User: The target is the eukaryotic ribosomal protein L35Ae: MATDRLYSKGRVLGYERAMRNQNPNTSLIQVEGVQTTKDAQFYLGKRIAYVYRAKREVNGSKIRVIWGRIARTHGTNGVVKARFRNNLPPKSFGASVRIVSSQGT
The starting design is a 67-residue minibinder: SEEEELQRARDLRTILLFVIRSMKEEKGEPLEWEETRRNLKYDGRKGGYPEDMIERVLEEIRKEYFQ
Where do they meet?

Expert: Two binder helices lie against target strands carrying Tyr7, Arg47, Val51, Ile63, Val65, Trp67, Arg98 and Val100, and against the target loop from Glu57 to Lys62. All structures and binding outcomes here are predicted, not measured. Each variant is compared with the reference, the best design so far.

User: What does Thr14Val do in the binder's first helix?

Expert: Predicted binding is weaker. Thr14 rests against target Tyr7, whereas valine meets target Leu6 instead, and binder Phe18 loses contact with target Val51. That small rearrangement may be the cost.

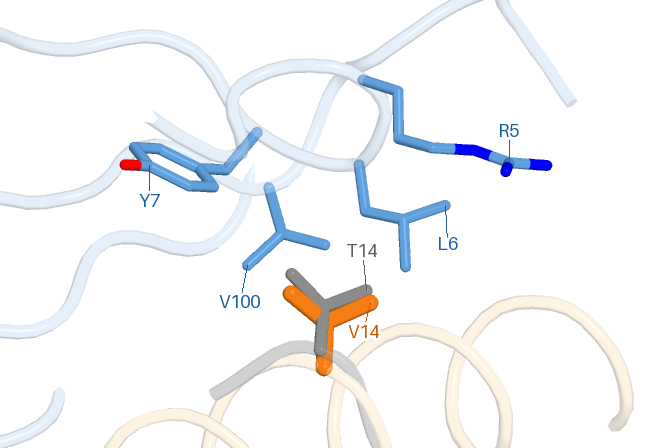
Thr14Val near target Leu6, Tyr7 and Val100, with the old side chain gray, the new one orange and target residues blue. The close-ups each come from a single predicted structure, whose polar contacts are dashed; some don't hold up in repeat predictions, and the text doesn't count them.

User: And Lys27Glu with Asn39Asp, one in each helix?

Expert: Predicted binding is much weaker. Lys27 had hydrogen-bonded to the target's Gly60 backbone, and Asn39 had touched target Ser61. The variant has no reliable placement. Two new negative charges may suit this loop poorly, but their effects are not separated here.

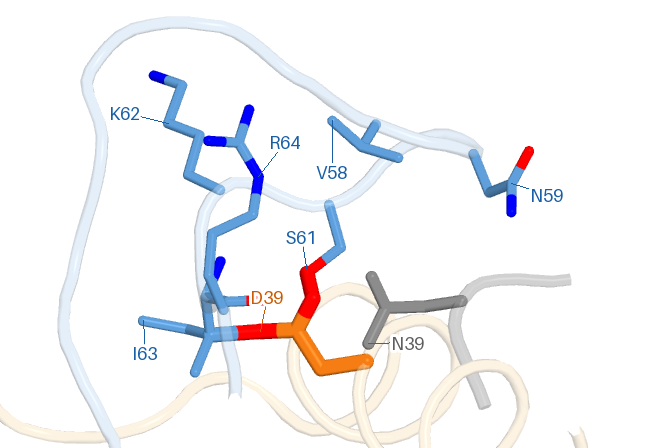
Asn39Asp beside target Val58, Asn59, Ser61 and Ile63.

User: What about Val19Trp?

Expert: It gives much weaker predicted binding. Val19, in the first helix, sits against target Val51 and Ile63. With tryptophan the complex is uncertain, perhaps because this hydrophobic spot only accommodates a small side chain.

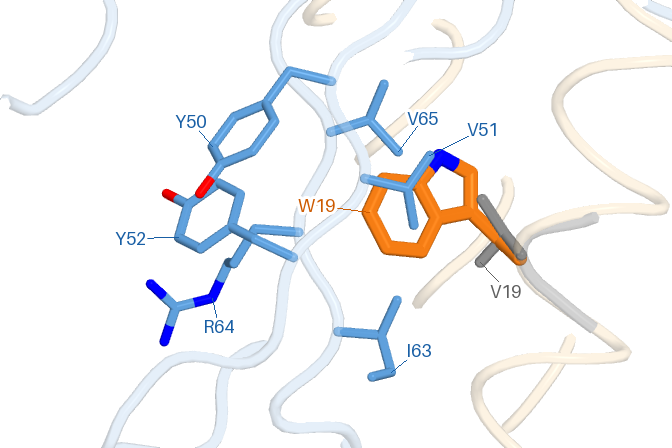
Val19Trp laid onto the earlier design's pose, near target Val51, Ile63 and Val65.

User: How do Asp11Tyr, Phe18Glu and Lys27Val fare together?

Expert: Binding is predicted to be far weaker, with no dependable pose. Asp11 had hydrogen-bonded to target Ser102, Phe18 had covered target Val51 and Arg98, and Lys27 had held the target loop. Any of these changes could be responsible.

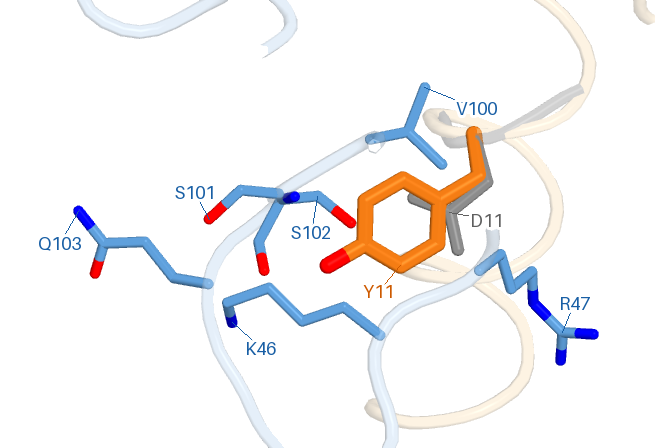
Asp11Tyr laid onto the earlier design's pose, near target Arg47, Val100 and Ser102.

User: Glu26 lies near the target's like-charged Glu57. What happens with Glu26Met?

Expert: Predicted binding becomes much weaker, and the binder's position is unresolved. Glu26 hydrogen-bonds to target Ser61 and the Lys62 backbone. Methionine cannot replace those bonds well, which probably outweighs any relief from repulsion.

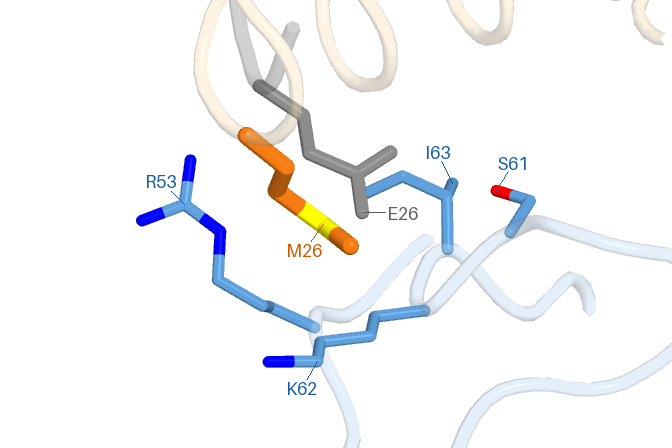
Glu26Met beside target Arg53, Ser61, Lys62 and Ile63.

User: And Lys27Glu alone?

Expert: The prediction is much weaker binding, without a trustworthy pose. Lysine can donate a hydrogen bond to the target's Gly60 backbone, while glutamate cannot. This edit alone could account for the earlier result with Asn39Asp.

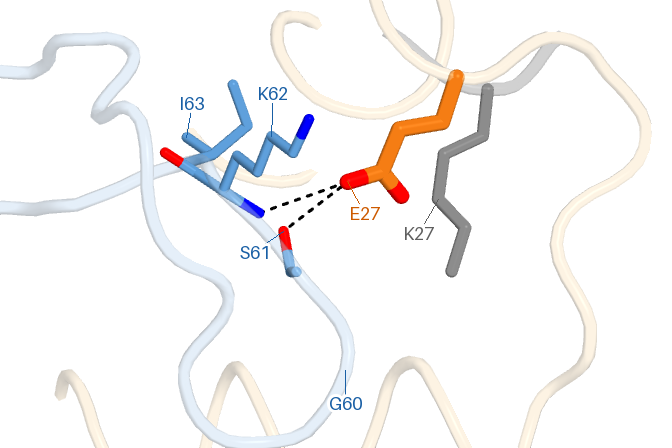
Lys27Glu beside target Gly60, Ser61 and Lys62.

User: What comes of Phe18Tyr with Asn39His?

Expert: Predicted binding is stronger, and this variant becomes the reference. Tyr18 keeps the ring contacts with target Val51 and Arg98 and adds a hydrogen bond to that arginine. His39 still touches target Ser61, but also reaches Asn59 and hydrogen-bonds to the backbone at Val58 and Ile63. Either edit, or both, may help.

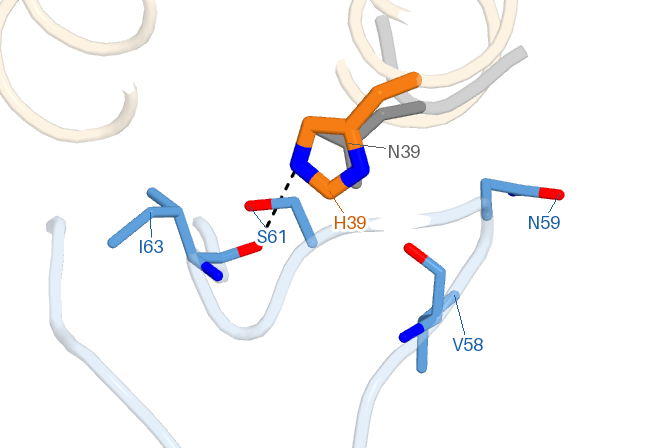
Asn39His among target Val58, Asn59, Ser61 and Ile63.

User: And Asp43Asn, in the second helix?

Expert: It makes predicted binding stronger and is carried forward. Asn43 preserves the contact with target Val65 and the backbone bond to Trp67, and adds a hydrogen bond to Val65's backbone. An amide can donate where a carboxylate cannot, which likely suits this strand edge. Binder Ile15 also reaches target Val65, and binder Arg38 bonds to target Asn59.

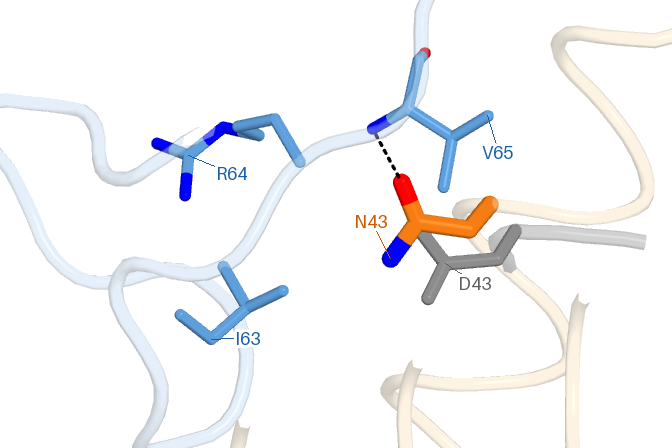
Asp43Asn beside target Ile63, Arg64 and Val65.

User: What about Val19Lys with Tyr49Leu?

Expert: The pair has far weaker predicted binding and no settled placement. Val19 had grazed target Val51, Ile63 and Val65, while Tyr49, in a binder loop, lay against target Trp67. A long, charged side chain among hydrophobic ones could be costly, as could losing the ring.

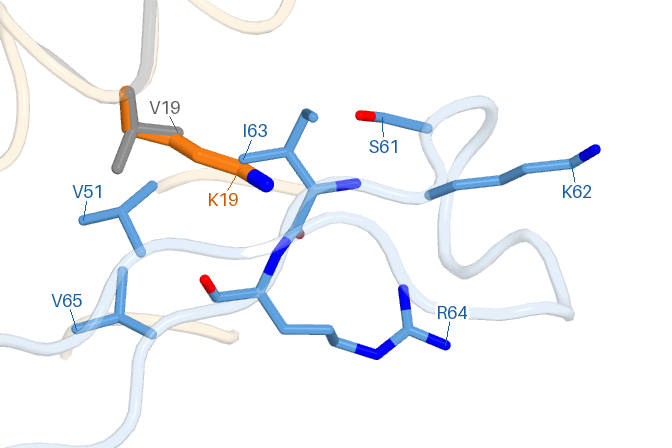
Val19Lys laid onto the earlier design's pose, near target Val51, Ile63 and Val65.

User: How does Arg8Met do?

Expert: Stronger binding is predicted, so Met8 joins the reference. Arg8, early in the first helix, had placed a positive charge near target Arg47. Methionine only brushes that residue, so the gain plausibly comes from removing repulsion.

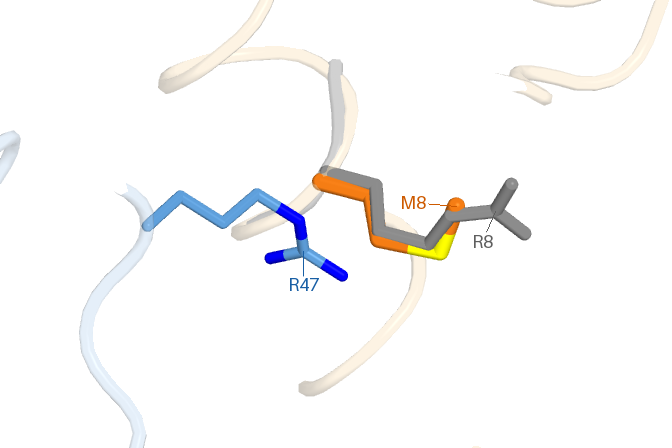
Arg8Met beside target Arg47.

User: And Tyr18Phe with Arg21Ile?

Expert: Predicted binding is much weaker. Phe18 still touches target Arg98, but loses tyrosine's hydrogen bond to it and the contacts with target Tyr7 and Val51. Ile21 gives up arginine's faint contact with Tyr7. The hydroxyl looks important, though it is not tested alone.

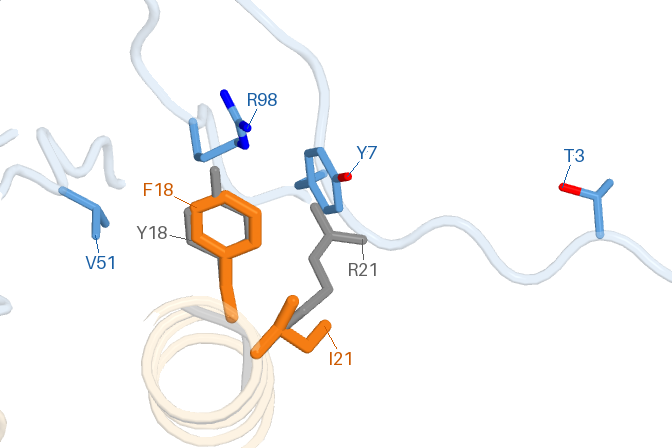
Tyr18Phe and Arg21Ile near target Tyr7, Val51 and Arg98.

User: What does Arg21Lys do?

Expert: Predicted binding is essentially unchanged, and Arg21 stays. Lysine also lacks the light contact with target Tyr7, suggesting that this contact matters little and pointing toward position 18 in the previous variant.

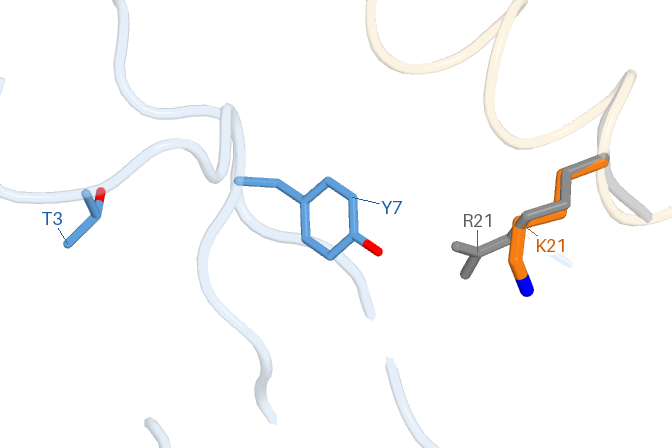
Arg21Lys near target Thr3 and Tyr7.

User: And Glu26Ala?

Expert: The result is much weaker predicted binding. Alanine merely skims target Arg53 and Ile63, the bonds to Ser61 and Lys62 vanish, and binder Lys27 releases target Gly60. Glu26 appears to anchor this end of the helix.

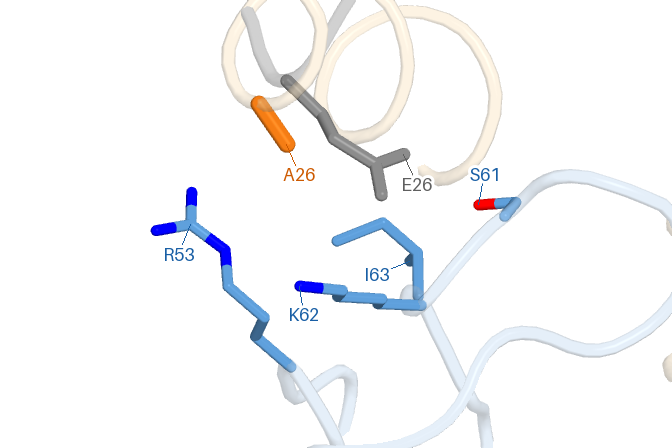
Glu26Ala near target Arg53, Ser61, Lys62 and Ile63.

User: What about Leu12Tyr with Thr14Ile?

Expert: Together they make predicted binding weaker. Tyr12 meets target Trp67 as leucine did, while Ile14 keeps target Leu6 and Val100 but loses Tyr7. Binder Ile15 and Lys46 both lose hold of target Val65, so the added bulk may shift the binder.

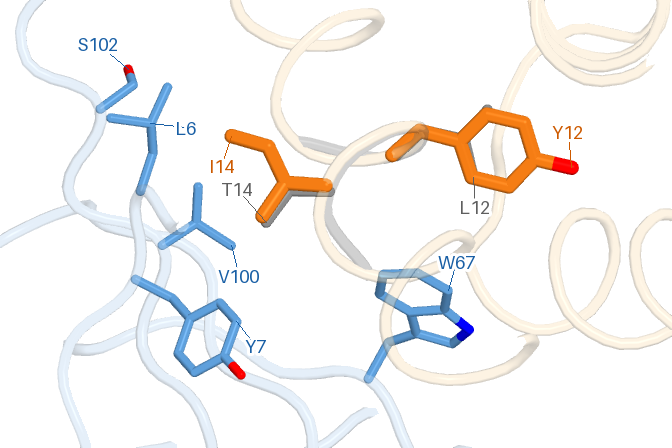
Thr14Ile and Leu12Tyr near target Leu6, Tyr7, Trp67 and Val100.

User: And Thr14Ile with Glu26Ser and Arg38Gln?

Expert: Binding is predicted to be weaker. Ile14 retains threonine's contacts this time, and Gln38 retains the backbone bond to target Asn59. Ser26 loses the bonds to target Ser61 and Lys62, making it the likeliest cause.

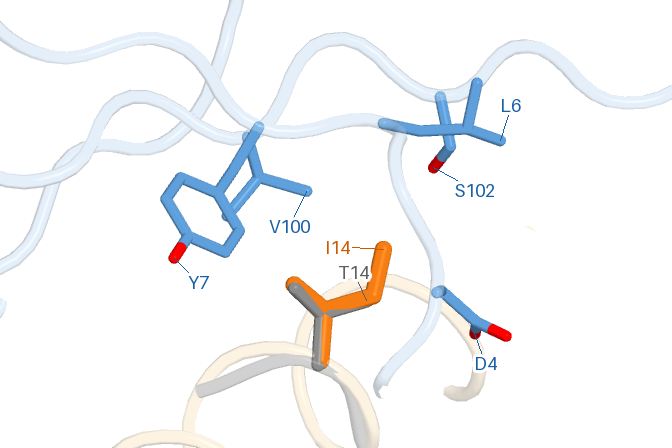
Thr14Ile near target Leu6, Tyr7 and Val100.

User: How about Met8Ser, Thr14Val and Ser22Gln?

Expert: Predicted binding is stronger, and all three enter the reference. Ser8 hydrogen-bonds to target Arg47, which methionine only brushed, and binder Tyr49 bonds to it too. Gln22 touches target Ile63 as serine did, and Val14 keeps target Leu6, Tyr7 and Val100. The new bonds may explain the gain, but no edit is isolated, and Thr14Val alone weakened predicted binding in the starting design.

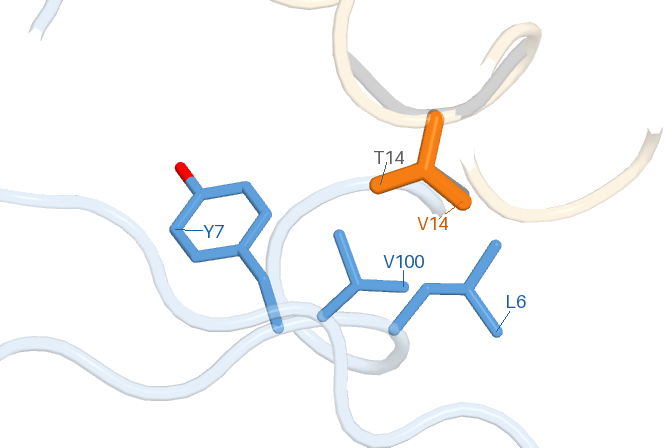
Thr14Val beside target Leu6, Tyr7 and Val100.

User: Which design is best overall?

Expert: That last variant, with a confidently modelled interface and far stronger predicted binding than the start. It carries Arg8Ser, Thr14Val, Phe18Tyr, Ser22Gln, Asn39His and Asp43Asn: SEEEELQSARDLRVILLYVIRQMKEEKGEPLEWEETRRHLKYNGRKGGYPEDMIERVLEEIRKEYFQ

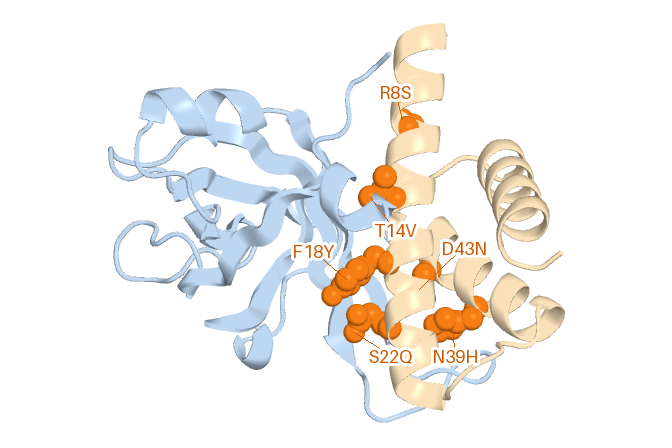
The final complex, with the target pale blue, the binder pale orange and side chains that differ from the start as orange spheres.

User: So what does this target want from a binder?

Expert: The predictions favor a hydrophobic center surrounded by hydrogen bonds. Binder Leu12 and Ile15 cover the patch around target Trp67, Val19 stays small, and Tyr18 offers target Arg98 both a ring and a hydroxyl. Glu26 and Lys27 grip the target loop, while His39 and Asn43 bond to the backbone of that loop and the following strand. Near target Arg47, they favor a neutral residue at position 8, with Asp11 supplying a salt bridge.

They disfavor positive charge at binder position 8, bulk and possibly charge at 19, replacing Glu26, and an acid at 27 or 43.